Interviewer: What surface does this minibinder cover on its target, a cupin domain-containing protein from the TACK group?

The target: MWKIIRSRESNFESYGKGVAEIKRLMRQSSSEGRFEGLGLLKVPSNGIFPKHIHPEREEIYYVLSGSGILMIEDSEVNVSEGDAVYISGNVQHGLKNPSIKDLLVLYATAFK

The starting binder: MYEGMTSRELVYEIGKLIDRALREVRKLTPEELAAINEMRDILAAQAKGAAKGMSPAEIRAYINYLDDDLAYPQQ

The two are predicted to dock like this:
């Protein structure tokens, strides 16, 4: 089975009581395959997407636009357009955006 | 039992319950929701005191985020 998901046909919605905006492009149960989700995460200027952990999932971020800070465990690492991040299930992670431009990130999650 | 855990450990355990429900294609049980709410209350108390692992601001942001995470497997 295959499908095309047209991002232009979806809208961003508030996420975490406004800490970010999200556009969910694909969701899939573990009975359908290993990929759980694919979407866009937008962290506004001075926004914070808090540190959290997905113990039963893996995650990739790809920075589509802007720049920000990846919070990874007790470290902070600058990320910018074109960077890719792999995050395993035991890694606490979040994003913050101290810049004036929106940080736009593609995320993909998979069941372990 | 959760009372002695760091904020990082609590966030891990909450994530584990949510992810298991997702993997098993089921809603969170009343028992799982009660455990998550207990851990959430402990996190909220840690945000007022000497937090371990996460700053008070990080914990408060996580609690706001958690409402969406709890809703995810209930859909």
């Amino acid at each position: 089975m295959w499908k095309i998901i047209r991002s232009r046909e979806s809208n961003f919605e508030s996420y975490g009581k406004g800490v970010a905006e999200i556009k969910r492009l694909m969701r899939q149960s573990s009975s359908e395959g290993r990929f759980e989700g694919l979407g866009l995460l937008k962290v506004p200027s001075n926004g914070i997407f808090p540190k959290h952990i997905h113990p039963e999932r893996e995650e990739i971020y790809y920075v589509l636009s802007g720049s920000g800070i990846l919070m990874i465990e007790d470290s902070e690492v600058n990320v910018s357009e074109g960077d890719a991040v792999y995050i395993s299930g035991n890694v606490q992670h979040g994003l913050k955006n101290p810049s004036i431009k929106d940080l736009l990130v593609l995320y993909a999650t998979a069941f372990k | 039992m959760y009372e002695g855990m760091t904020s990082r450990e609590l966030v891990y355990e909450i994530g584990k319950l949510i992810d298991r429900a997702l993997r098993e294609v089921r809603k969170l049980t009343p028992e799982e929701l009660a455990a998550i709410n207990e851990m959430r209350d402990i996190l909220a108390a840690q945000a007022k005191g000497a937090a371990k692992g996460m700053s008070p601001a990080e914990i408060r942001a996580y609690i706001n985020y958690l409402d969406d995470d709890l809703a995810y497997p209930q859909q």

Designer: Mostly loops. Binder helix 1 lies along target residues His52 to Arg57, and helix 3 meets the target's Tyr15, Gly16, Phe49 and Pro50. All structures and outcomes here come from computed comparisons, not measurements.

Interviewer: Each trial alters the parent, the best binder so far. What about isoleucine, asparagine, glutamine and phenylalanine in place of Lys16, Asp19, Asp68 and Gln75, respectively?

Designer: On the target, Lys16 touches Pro55, Asp19 pairs with Arg57, Asp68 hydrogen-bonds to Gly16, and Gln75 grazes Arg27. The modelled interaction gets weaker. Neutral Asn19 keeps a hydrogen bond to Arg57 but no salt bridge, one possible cause.

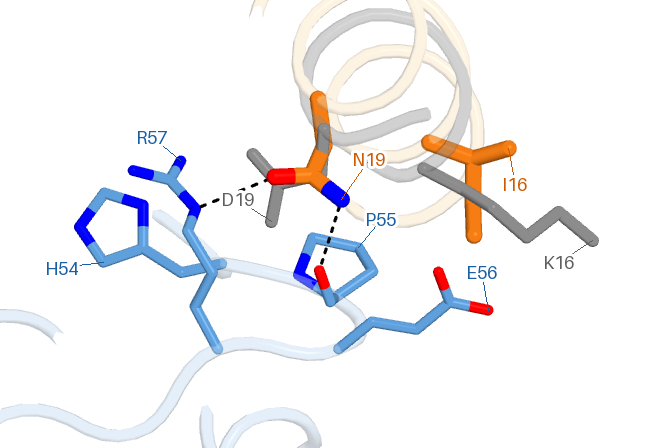
Asparagine and isoleucine in place of Asp19 and Lys16 (old gray, new orange), beside target Pro55 and Arg57 (blue). Here and below, any dashes link polar atoms that lie close in one sampled model; the discussion ignores those that don't recur across predictions.

Interviewer: Proline in place of Asp68?

Designer: That aspartate bonds to the backbone of target Gly16. The modelled interaction weakens. Proline makes no steady contact and may distort helix 3.

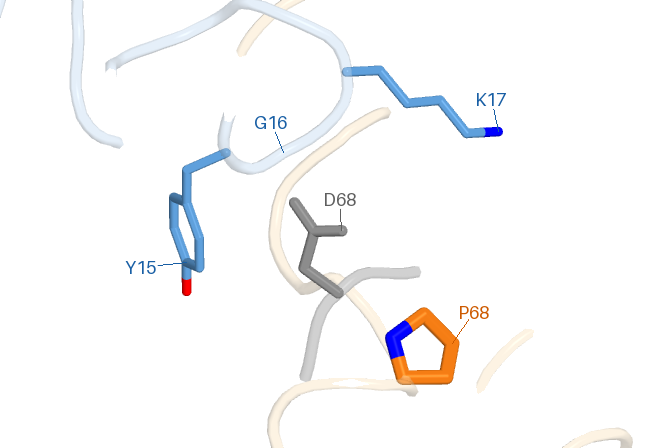
Proline in place of Asp68, near target Gly16.

Interviewer: Lysine, serine, asparagine and isoleucine in place of Arg8, Asp68, Asp69 and Pro73?

Designer: Arg8 contacts the target's Ile53, Glu73 and Asn90, Asp68 binds its Gly16, Asp69 brushes its Tyr15, and Pro73 is free. The modelled interaction gets stronger, making this the parent. Lys8 meets target Gln92, while Ser68 and Asn69 engage target Tyr15, which may help, though no replacement is isolated.

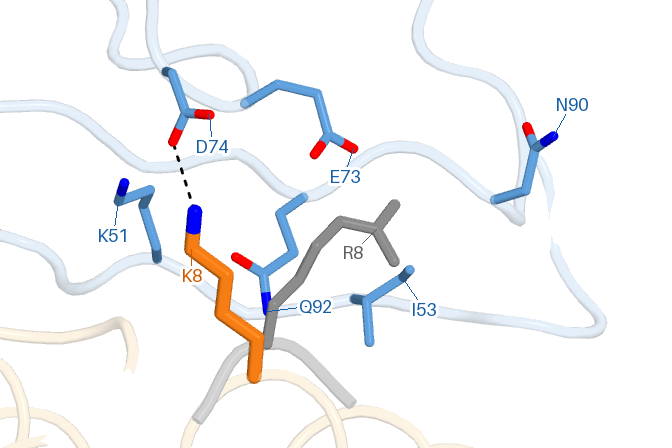
Lysine in place of Arg8, with target Glu73 and Gln92.

Interviewer: Glutamine in place of Arg23?

Designer: Arg23 contacts target Ser30 and Phe111 and forms a salt bridge with Glu56. The modelled interaction becomes far weaker, without a reliable pose. Arginine's charge and reach probably both matter.

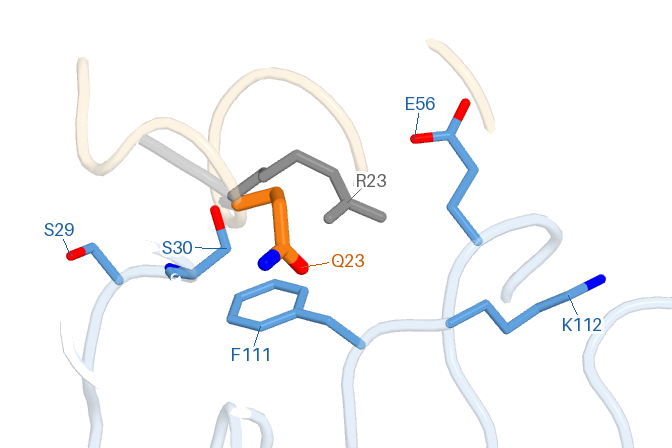
Glutamine in place of Arg23, overlaid on the parent's pose, near target Glu56 and Phe111.

Interviewer: Aspartate in place of Asn64?

Designer: Asn64 rests against target Gly16 and Lys17. The modelled interaction strengthens, so this carries forward. Asp64 itself hardly touches the target, but binder Asn69 gains a hydrogen bond to target Arg24, suggesting an indirect benefit.

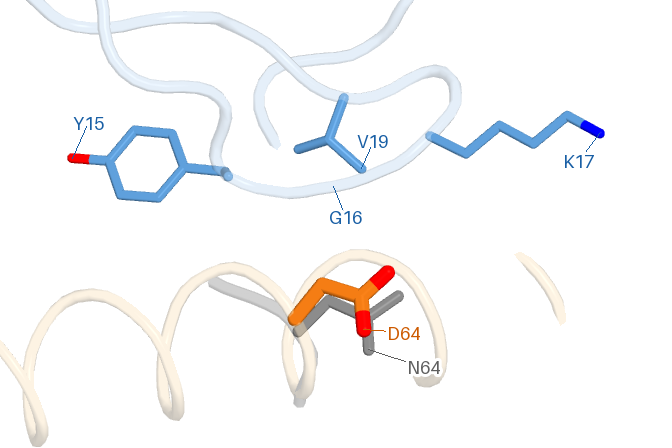
Aspartate in place of Asn64, near target Gly16 and Lys17.

Interviewer: Glutamate in place of Ala50?

Designer: This loop alanine has no lasting contact. The result is a weaker modelled interaction. Glutamate makes none either, but binder Asn69 loses target Arg24, perhaps through a shift of helix 3.

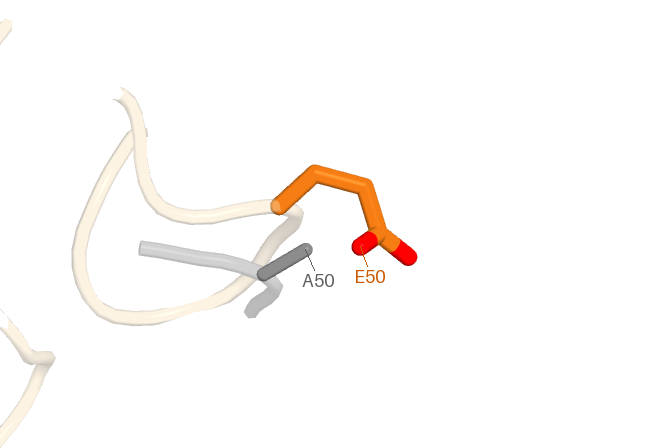
Glutamate in place of Ala50, with no target residue close enough to draw.

Interviewer: Lysine in place of Glu58?

Designer: Glu58 only skims target Ile48, Pro50 and Lys51. The modelled interaction weakens sharply, leaving the pose uncertain. The new positive charge may repel Lys51.

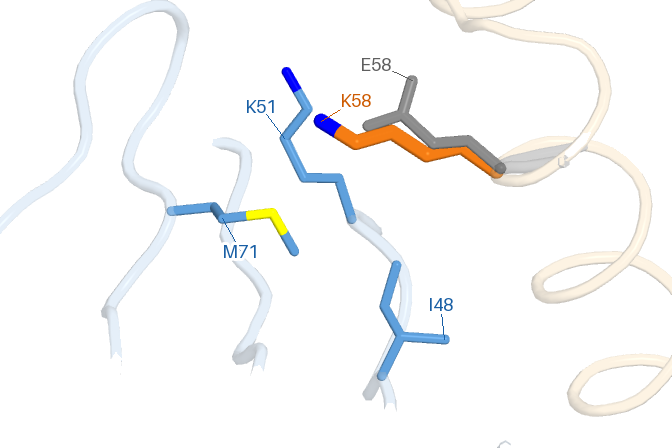
Lysine in place of Glu58, overlaid on the parent's pose, near target Lys51.

Interviewer: Aspartate in place of Glu24?

Designer: Glu24 grazes target Ser29. The modelled interaction gets weaker. Aspartate remains peripheral, and binder Asn69 again loses target Arg24; local contacts offer no explanation.

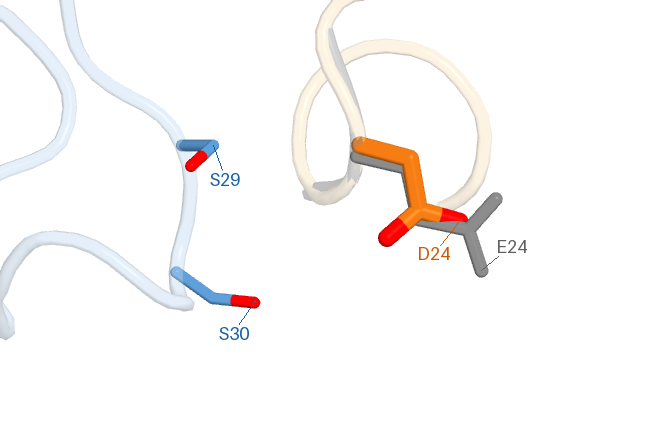
Aspartate in place of Glu24, beside target Ser29 and Ser30.

Interviewer: Histidine in place of Tyr72?

Designer: Tyr72 lies against target Arg24 and Arg27. A much weaker modelled interaction follows. Histidine hydrogen-bonds to both but stops packing against Arg27, so the larger ring probably suits these arginines better.

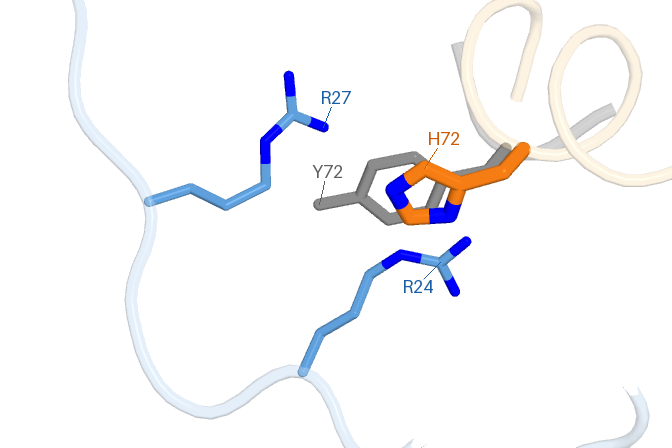
Histidine in place of Tyr72, with target Arg24 and Arg27.

Interviewer: Methionine, tyrosine, isoleucine and phenylalanine in place of Leu22, Arg23, Glu24 and Tyr62?

Designer: Leu22 and Glu24 are marginal, Arg23 pairs with target Glu56, and Tyr62 covers target Pro50 and His52. The modelled interaction is far weaker, with no dependable pose. Losing Arg23 could suffice, as the glutamine trial suggests.

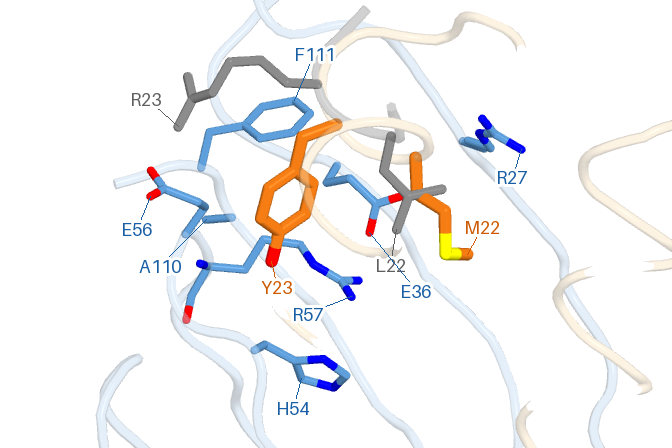
Tyrosine and methionine in place of Arg23 and Leu22, overlaid on the parent's pose, near target Glu56 and Phe111.

Interviewer: Arginine, glycine, tyrosine and histidine in place of Lys16, Asp19, Arg23 and Asp64?

Designer: The first three contact target Pro55, Arg57 and Glu56, respectively; Asp64 skims target Gly16. The modelled interaction weakens greatly. The binder sits differently, with Tyr23 against target Arg27 and Glu36, plausibly because the charged anchors at 19 and 23 are gone.

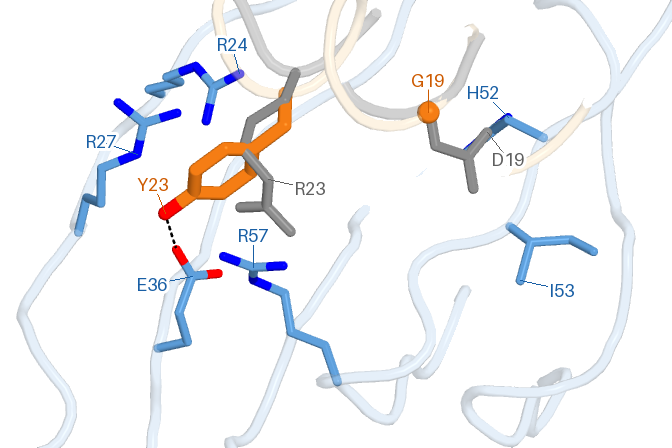
Tyrosine and glycine in place of Arg23 and Asp19, with the parent overlaid on the new pose, near target Arg27, Glu36 and Arg57.

Interviewer: Glutamate, aspartate and glycine in place of Gly15, Glu24 and Val25?

Designer: Gly15 barely reaches target Ile53 and Pro55, Glu24 grazes Ser29, and Val25 touches Arg27 and Ser29. The modelled interaction grows stronger, and this becomes the parent. Glu15 now packs against Ile53 and Pro55. Filling that gap may help, as may glycine's stronger tendency to favor turns, but neither is isolated; Asp24 alone was unfavorable.

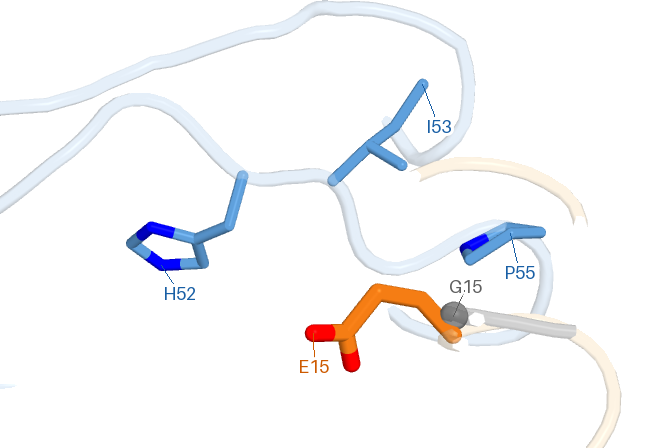
Glutamate in place of Gly15, against target Ile53 and Pro55.

Interviewer: Leucine in place of Tyr12, phenylalanine in place of Leu22, and arginines in place of Ala61 and Tyr72?

Designer: On the target, Tyr12 covers Ile53 and Pro55, Leu22 grazes Arg57, Ala61 touches Pro50, and Tyr72 meets Arg24 and Arg27. The modelled interaction gets far weaker, and no convincing pose emerges. Placing Arg72 beside the target's arginines is one suspect.

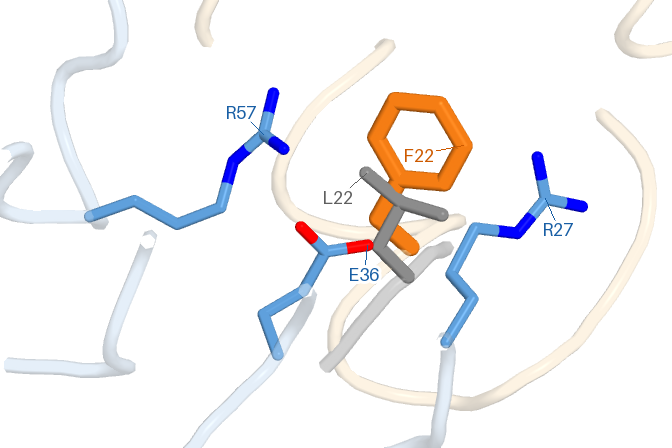
Phenylalanine in place of Leu22, near target Arg27, Glu36 and Arg57.

Interviewer: Methionine alone in place of Tyr12?

Designer: Tyr12 packs against target Ile53 and Pro55. The modelled interaction is essentially unchanged, and the parent stays. Methionine covers both, suggesting that nonpolar contact matters more than the ring.

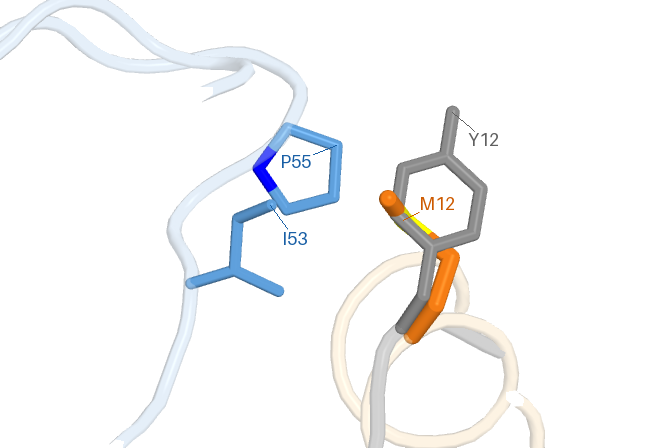
Methionine in place of Tyr12, against target Ile53 and Pro55.

Interviewer: Arginine, glycine and proline in place of Lys8, Glu15 and Ile73?

Designer: Lys8 contacts target Glu73 and Gln92, Glu15 meets Ile53 and Pro55, and Ile73 brushes Arg27. These reversions leave the modelled interaction much weaker. Arg8 keeps the salt bridge, but position 15 loses its packing and binder Tyr72 stops packing against both target arginines; either could contribute.

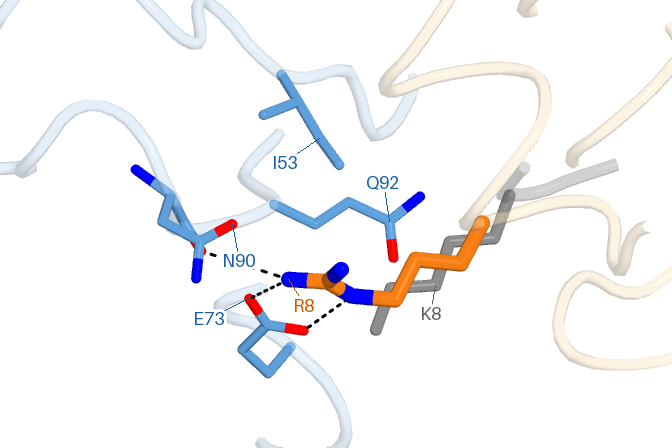
Arginine in place of Lys8, with target Ile53, Glu73 and Asn90.

Interviewer: Serine in place of Asp19?

Designer: Asp19 touches target His54, bonds to the backbone of Glu56 and pairs with Arg57. The modelled interaction weakens greatly. Serine still hydrogen-bonds to Arg57, but that salt bridge disappears, as does binder Arg23's with Glu56. As with asparagine, the missing charge seems important.

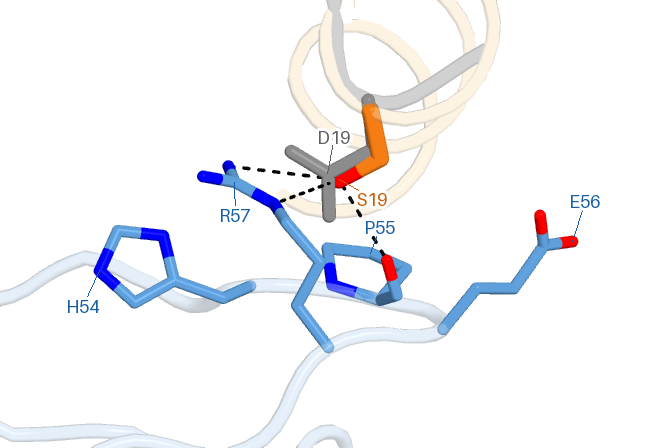
Serine in place of Asp19, beside target Glu56 and Arg57.

Interviewer: Isoleucine, lysine, arginine and aspartate in place of Leu22, Met54, Tyr62 and Asn69?

Designer: Leu22 and Met54 make glancing contacts, Tyr62 covers target Pro50 and His52, and Asn69 bonds to target Tyr15 and Arg24. The modelled interaction ends up far weaker, its pose unresolved. Added positive charge near target Lys51 might contribute.

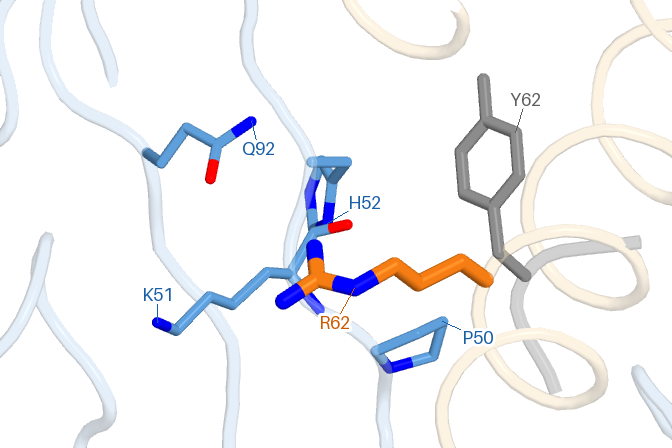
Arginine in place of Tyr62, overlaid on the parent's pose, near target Pro50, Lys51 and His52.

Interviewer: Tryptophan, isoleucine, lysine and aspartate in place of Tyr12, Ala61, Tyr72 and Ile73?

Designer: On the target, Tyr12 touches Ile53 and Pro55, Ala61 meets Pro50, Tyr72 lies against Arg24 and Arg27, and Ile73 grazes Arg27. The modelled interaction gets much weaker. Trp12 and Ile61 keep packing and Asp73 pairs with Arg27, but Lys72 turns toward target Glu13 and Tyr15. Losing the tyrosine's packing is a likely cost.

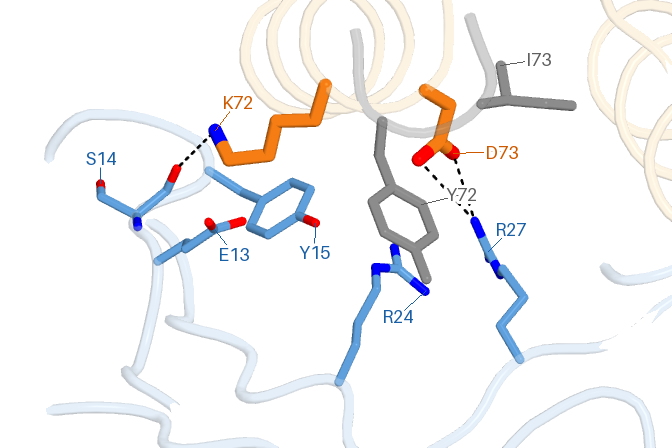
Lysine and aspartate in place of Tyr72 and Ile73, near target Glu13, Tyr15 and Arg27.

Interviewer: Which design is best overall?

Designer: The last parent, carrying Lys8, Glu15, Asp24, Gly25, Asp64, Ser68, Asn69 and Ile73. Its modelled interaction is far stronger than the starting binder's, and its interface is confidently predicted.

Its sequence: MYEGMTSKELVYEIEKLIDRALRDGRKLTPEELAAINEMRDILAAQAKGAAKGMSPAEIRAYIDYLDSNLAYIQQ

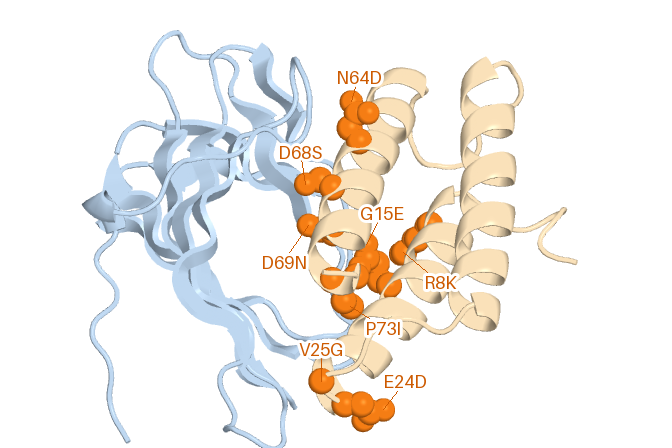
The final complex, with target pale blue, binder pale orange and replaced side chains as orange spheres.

Interviewer: What does this target want from a binder?

Designer: The predictions favor complementary charges on helix 1: Asp19 for target Arg57, and Arg23 for target Glu56. Target Ile53 and Pro55 suit tyrosine or methionine at binder position 12, and probably a side chain such as glutamate at 15.

On helix 3, they favor Tyr72 against target Arg24 and Arg27, and aspartate at 64. The best design also places Tyr62 and Tyr65 over target Pro50 and His52, and Asn69 by target Tyr15, though none was tested alone. The predictions argue against neutralizing position 19 or 23, lysine at 58, proline at 68, and giving up the tyrosine ring at 72.